Designing a minibinder for a Tsukamurella barstar domain protein

The binder covers a chemically mixed surface on its target, a barstar (barnase inhibitor) domain-containing protein from Tsukamurella. Tryptophan, phenylalanine, proline and leucine side chains offer nonpolar places to rest, while aspartates, arginines and a lysine offer charged partners.

Target sequence: MTTLPQFLASGSGVALTGVDLDSLKQRERPRVLVARGSRMRTKAALLDEVSAVLQFPLDFGANWDALADCLGDLGWFGGPALVVVAIAEAEQVLADEAGSFDVFVSVLADRGVQVLLSTGDDADDEAVRSAWSDAGLTVAAIA

Starting binder, 63 residues long: REFFGVPEAEIRAVQSDRELTAEHIAWTWANGLEPDYDKSAAEIQETNARLVALWIVDQRRRA

Backbone model:
Amino acid sequence: MTTLPQFLASGSGVALTGVDLDSLKQRERPRVLVARGSRMRTKAALLDEVSAVLQFPLDFGANWDALADCLGDLGWFGGPALVVVAIAEAEQVLADEAGSFDVFVSVLADRGVQVLLSTGDDADDEAVRSAWSDAGLTVAAIA
Amino acid sequence: REFFGVPEAEIRAVQSDRELTAEHIAWTWANGLEPDYDKSAAEIQETNARLVALWIVDQRRRA
């Protein structure tokens, strides 16, 4: 069983936590940047939310290849190893465009992005864990 | 439009350059300045633009 501090220090992987992600905003190493699944229900909305939260340069082309490029760079944060992409309300990610979900997860997997998920109050954590695993990223449980 | 007397074109030039963006972000962290993630993407982008403008003004004073 991995603790949240141990997960954050590991520099990789995907975990689901019950901890309020806003409580992690003060951490400097790694930097935890919080996107919200409720604002990520379509591909276009997801790309807007992620590019804003991760402060992508304006040359960002708003497509999956551009997302992969920026996630592999993150030089403006000192590199990908210093960033955790946190997603609150993860059950809502691409809920209005489910066909894009596998591509999104494959981009995160291919870039080795460290991801921390949380869910809304009425969400089924195991459904979220299964959806991510089915798309190619095993989600660890946090103690 | 402009923020803090800095034209939008100058702000966009910084936002289109990854090295300048890295310097700007380092400055925002050093000064405890960052977007509120509870805002919409559009509001976050507006905050980012304001912070770039503020950084440009700061750089002019230090030059």

Every structure and every effect on binding described here comes from computation, not from experiment. Each mutant is made from the running best and compared with it, and its mutations carry forward only if it does better.

Mutant 1. Problem: Does binding survive the binder mutations Arg18Met and Tyr37Arg intact? Solution: No, it is predicted to weaken greatly. In the starting binder, Arg18 in helix 2 lies against target Pro57 and Trp76 and forms salt bridges with Asp59, Asp69 and Asp73. The binder's loop residue Tyr37 rests on target Leu33 and Val53. The mutant cannot be placed reliably. Removing a charge from an acidic patch and adding one at a nonpolar patch could both hurt, but their effects cannot be separated.

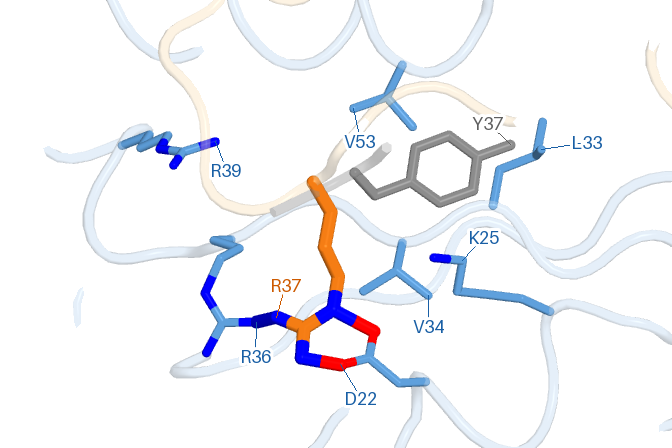
Tyr37Arg is shown with the old side chain in gray, the new one in orange, and target residues including Leu33, Arg36 and Val53 in blue. These views use one predicted model apiece and draw its polar contacts as dashes; the text goes by what most predictions agree on, which may be fewer bonds.

Mutant 2. Problem: In short, what is the expected effect of Trp29Met on binding? Solution: It is expected to diminish binding. Binder Trp29, in helix 2, lies against target Arg31 and Phe77, and with methionine the binder's position becomes uncertain. A broad aromatic ring probably suits these flat side chains better than a thin, flexible chain does.

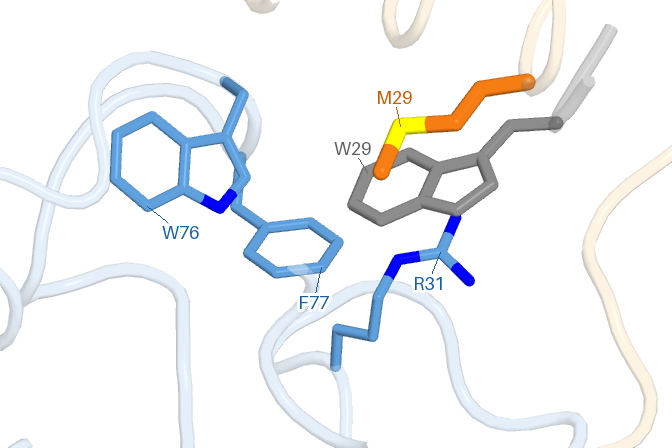
Trp29Met is shown beside target Arg31, Trp76 and Phe77.

Mutant 3. Problem: Do Lys39Tyr and Ser40Glu sacrifice binding strength? Solution: Yes, a great deal of predicted strength is lost. Both sit in the binder loop before helix 3, where Lys39 makes a backbone hydrogen bond to target Arg39 and Ser40 only grazes that residue. No dependable arrangement emerges for the mutant. The pair may disturb the loop's fit, though neither mutation can be blamed alone.

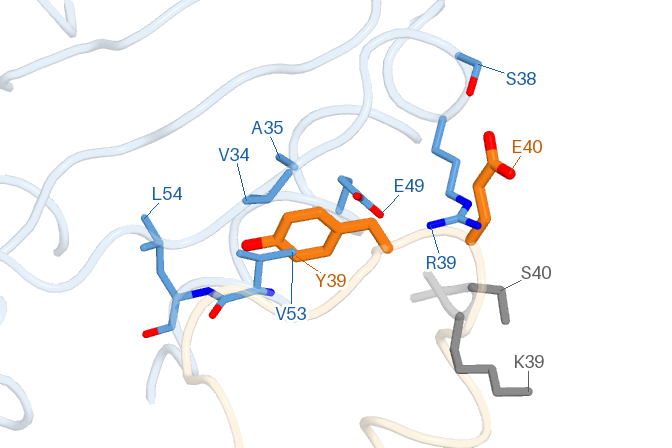
Lys39Tyr and Ser40Glu are overlaid on the earlier design's pose, near target Arg39, Glu49 and Val53.

Mutant 4. Problem: Is the binder worse than the running best after Gln15Leu and Glu34Asp? Solution: Yes, it is predicted to bind far worse. Binder Gln15, in helix 1, leans on target Leu58, and their backbones share a hydrogen bond. Glu34, in the binder's loop, forms a salt bridge with target Arg31. Aspartate keeps the charge but may be too short to reach. This remains a guess, since the mutant's placement is unresolved and both positions change together.

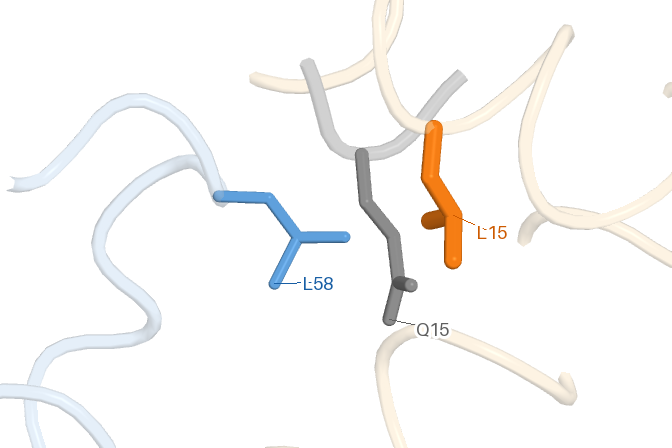
Gln15Leu is overlaid on the earlier design's pose, next to target Leu58.

Mutant 5. Problem: How does Arg18Tyr change binding to the target? Solution: It erodes predicted binding. Binder Arg18 now changes alone, and again the complex has no trustworthy arrangement. Tyrosine could in principle lie against target Pro57 and Trp76, but it offers no positive charge to Asp59, Asp69 and Asp73. The loss suggests that this acidic patch favors a basic partner.

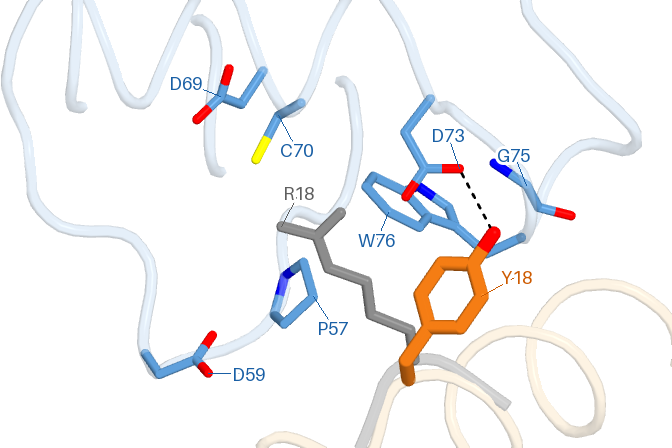
Arg18Tyr is shown among target Pro57, Asp59, Asp69, Asp73 and Trp76.

Mutant 6. Problem: Gln45Arg: keep or toss, binding-wise? Solution: Keep; predicted binding improves greatly. Binder Gln45, in helix 3, simply rests on target Ala52. Arginine retains that contact and adds a salt bridge with target Asp48, along with hydrogen bonds to the Asp48 backbone and to Ser51. Its long stem and charged tip apparently serve the nonpolar and polar parts of this target helix at once. This mutant becomes the running best.

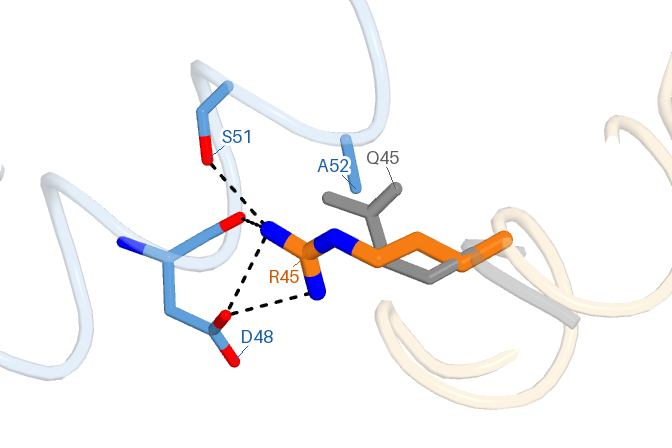
Gln45Arg is shown with target Asp48, Ser51 and Ala52.

Mutant 7. Problem: Does binding come through Gln15Val and Lys39Thr intact? Solution: No, computed binding weakens sharply. Binder Val15 keeps the packing and backbone hydrogen bond with target Leu58, and binder Thr39 keeps the backbone bond to target Arg39, so the contacts do not explain the loss. Both new side chains branch close to the backbone, which might strain the helix or the loop.

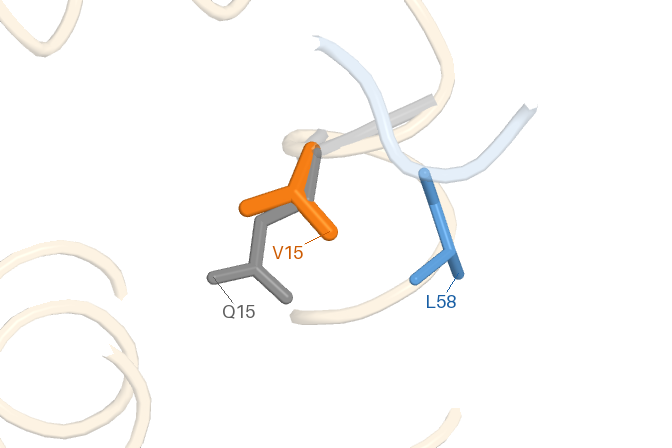
Gln15Val is shown next to target Leu58.

Mutant 8. Problem: Briefly, what effect is Ser16Leu expected to have on binding? Solution: It is expected to have essentially none. Ser16, in the binder's first helix, only brushes target Leu58, whereas leucine lies against both Leu58 and Asp59. Any gain from nonpolar contact may be offset by crowding a charged aspartate. Serine stays.

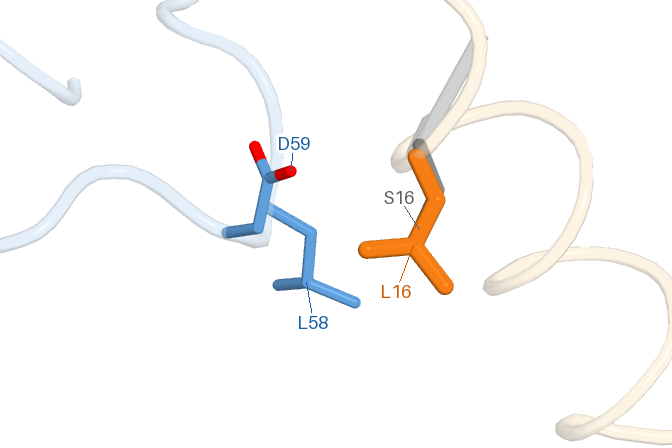
Ser16Leu is shown with target Leu58 and Asp59.

Mutant 9. Problem: Does Gln15Ala sacrifice binding strength? Solution: Yes, modelled strength falls. Alanine preserves the backbone hydrogen bond and contact with target Leu58, and elsewhere binder Asn48 gains a hydrogen bond to target Gln55. These contacts give no reason for a decline. Since alanine suits helices well, the result hints that the glutamine side chain itself contributes something.

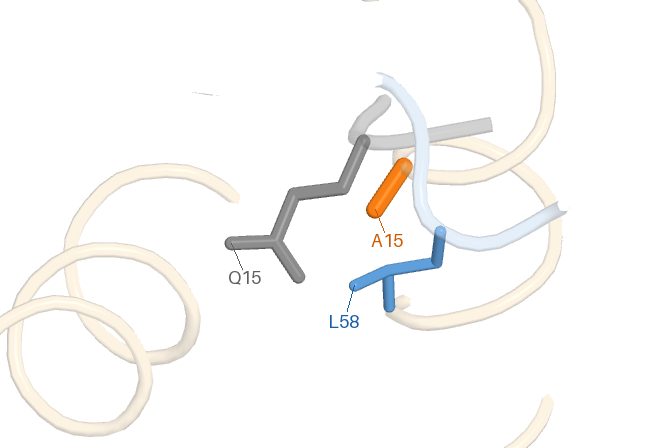
Gln15Ala is shown beside target Leu58.

Mutant 10. Problem: Does Thr21Tyr leave a worse binder than the running best? Solution: No, it is predicted to bind better. Binder Thr21, in helix 2, touches only target Trp76. Tyrosine also reaches target Gln55 and Pro57 and hydrogen bonds to the Gln55 backbone, so a ring with a polar tip seems to fill this space well. Elsewhere, binder Arg18 regains its salt bridge with target Asp59, while target Gln55 gains packing from binder Pro35 and a hydrogen bond from binder Asn48. Tyr21 joins Arg45 in the running best.

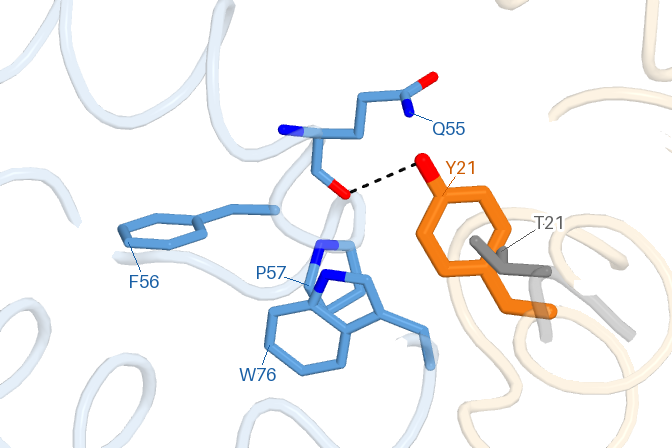
Thr21Tyr is shown with target Gln55, Phe56, Pro57 and Trp76.

Mutant 11. Problem: Put simply, how do Glu23Arg and Trp55Phe change binding? Solution: They boost predicted binding. Neither binder position 23 in helix 2 nor position 55 in helix 3 makes lasting contact with the target, before or after. The benefit may be indirect, through overall charge or the binder's own packing, and cannot be assigned to either mutation. Both carry forward.

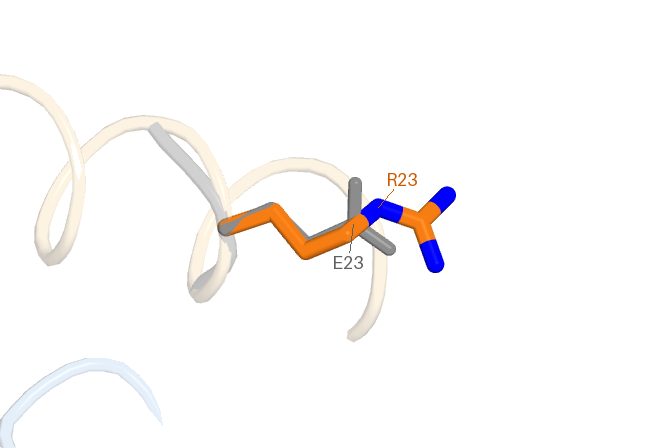
Glu23Arg is shown with no target residue near enough to draw.

Mutant 12. Problem: Lys39Gly: keep or toss, as far as binding goes? Solution: Toss; computed binding worsens. The backbone hydrogen bond from this binder loop position to target Arg39 persists, so no lost contact accounts for the result. Glycine allows a backbone more freedom, and a looser loop may be harder to hold in its binding shape.

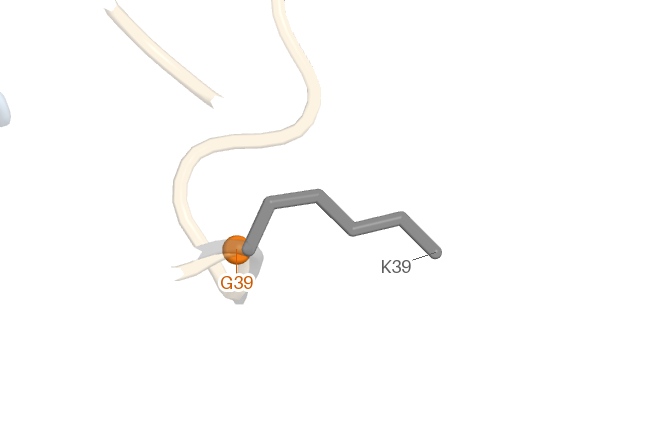
Lys39Gly is shown with no target residue within drawing distance.

Mutant 13. Problem: Does binding survive Arg45Leu and Asn48Tyr intact? Solution: No, it is predicted to weaken severely. In the running best, these helix 3 residues both make polar contacts: Arg45 with target Asp48 and Ser51, and Asn48 with target Gln55. Where the mutant sits is unclear. Leucine cannot supply arginine's salt bridge or side-chain hydrogen bonds, which is a likely cost, but the bulky tyrosine may also contribute.

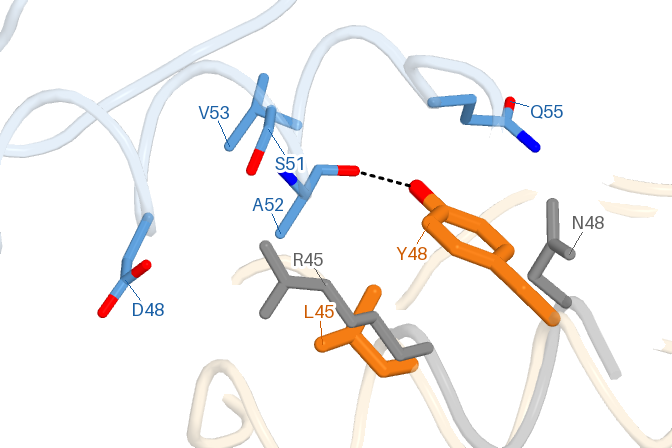
Arg45Leu and Asn48Tyr are shown with target Asp48, Ser51, Ala52 and Gln55.

Mutant 14. Problem: In brief, what is the expected effect of Thr28Gln? Solution: Binding is expected to stay about the same. Binder Thr28, in helix 2, has no consistent partner on the target, while the longer glutamine hydrogen bonds to target Gln55. Such a bond may do little more than replace one with water. The running best keeps threonine.

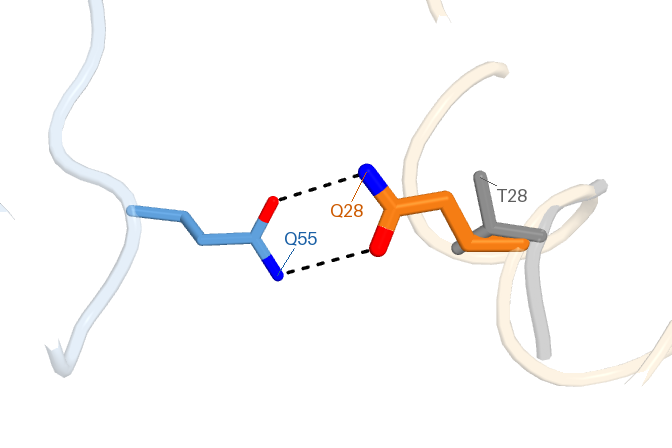
Thr28Gln is shown beside target Gln55.

Mutant 15. Problem: Does Gln15Met give up binding strength? Solution: Yes, predicted strength drops steeply. Like glutamine, binder Met15 rests on target Leu58 and keeps the bond between their backbones, leaving the drop unexplained. A nonpolar side chain might seem a natural match for leucine, yet both small alanine and long methionine fare worse here, so glutamine's polar amide may matter.

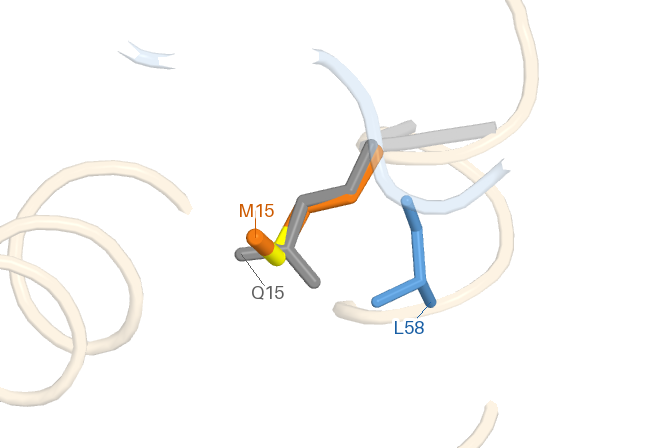
Gln15Met is shown next to target Leu58.

Mutant 16. Problem: Is the binder worse than the running best after Ser16Asn? Solution: Yes, it is modelled as binding worse. Asparagine turns the faint touch of binder Ser16 on target Leu58 into fuller packing. Leucine does so too, without a penalty, so size alone is an unlikely cause. Asparagine's poorer fit to helices, or its amide lying against a nonpolar group, could be responsible.

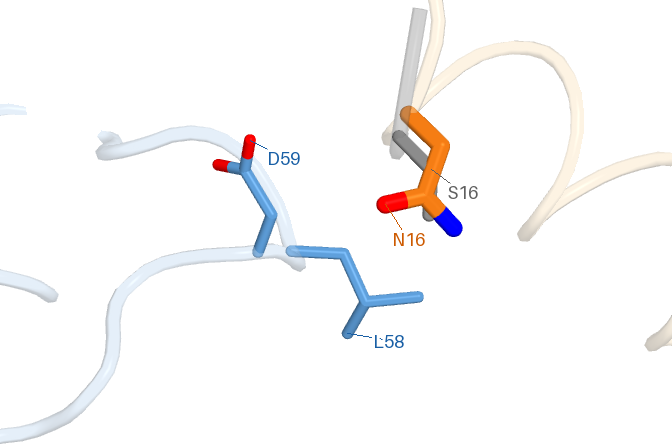
Ser16Asn is shown with target Leu58 and Asp59.

Mutant 17. Problem: How do Lys39Arg and Ile44Val change binding? Solution: They erode predicted binding heavily. The binder's new arginine keeps the backbone hydrogen bond to target Arg39. In helix 3, binder Ile44 covers target Ala52 and Val53, but the shorter valine reaches only Ala52, and binder Arg45 loses its own packing on Ala52. Looser packing is a plausible cause, although the loop mutation may share the blame.

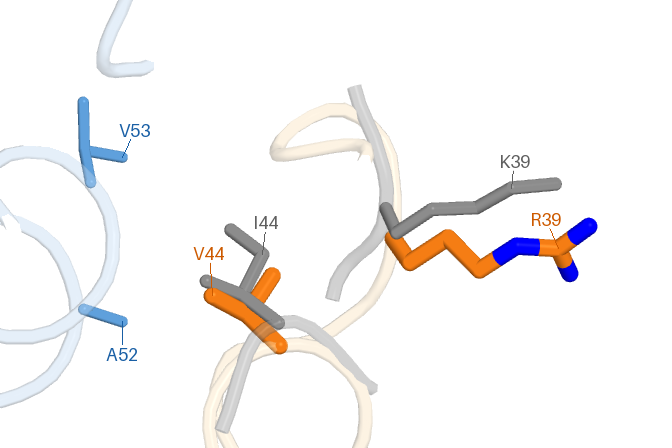
The mutant carrying Ile44Val and Lys39Arg is shown with target Ala52 and Val53.

The overall best is mutant 11, which carries Thr21Tyr, Glu23Arg, Gln45Arg and Trp55Phe and is predicted to bind far better than the starting design.

Final sequence: REFFGVPEAEIRAVQSDRELYARHIAWTWANGLEPDYDKSAAEIRETNARLVALFIVDQRRRA

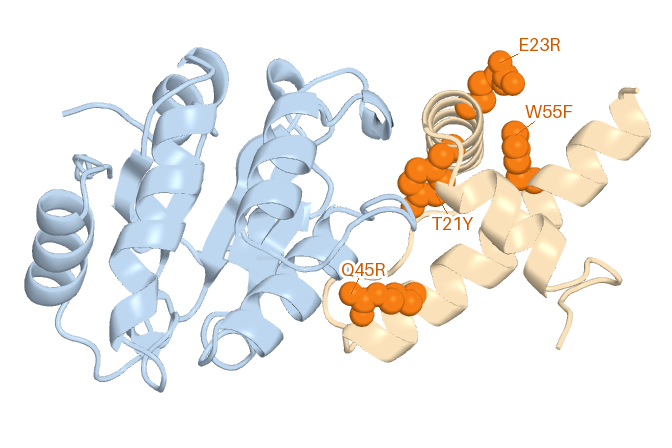
The whole final complex is shown with the target in pale blue, the binder in pale orange, and side chains that differ from the start as orange spheres.

Against this target, the predictions favor arginine facing each acidic patch: binder Arg18 at target Asp59, Asp69 and Asp73, and binder Arg45 at target Asp48. Along helix 2 they favor aromatic rings, with Tyr21 spanning target Gln55, Pro57 and Trp76, and Trp29 against target Arg31 and Phe77. Binder Ala22 and Ile25 complete that nonpolar face, though neither is varied.

The predictions also favor keeping binder Gln15 beside target Leu58, and Lys39 in the binder's loop. Evidence from paired mutations is less direct, but supports an acidic Glu34 at target Arg31, an aromatic Tyr37 on target Leu33 and Val53, a full-sized Ile44 over target Ala52 and Val53, and a polar Asn48 at target Gln55. Binder Arg23 and Phe55 help as a pair without steady target contact.

The changes to avoid are removing the charge at binder positions 18 or 45, trimming the nonpolar contacts, placing asparagine at position 16, and replacing Gln15 or Lys39 on the assumption that their backbone bonds are enough. An extra contact at the fringe, as at binder positions 16 and 28, does not by itself improve predicted binding.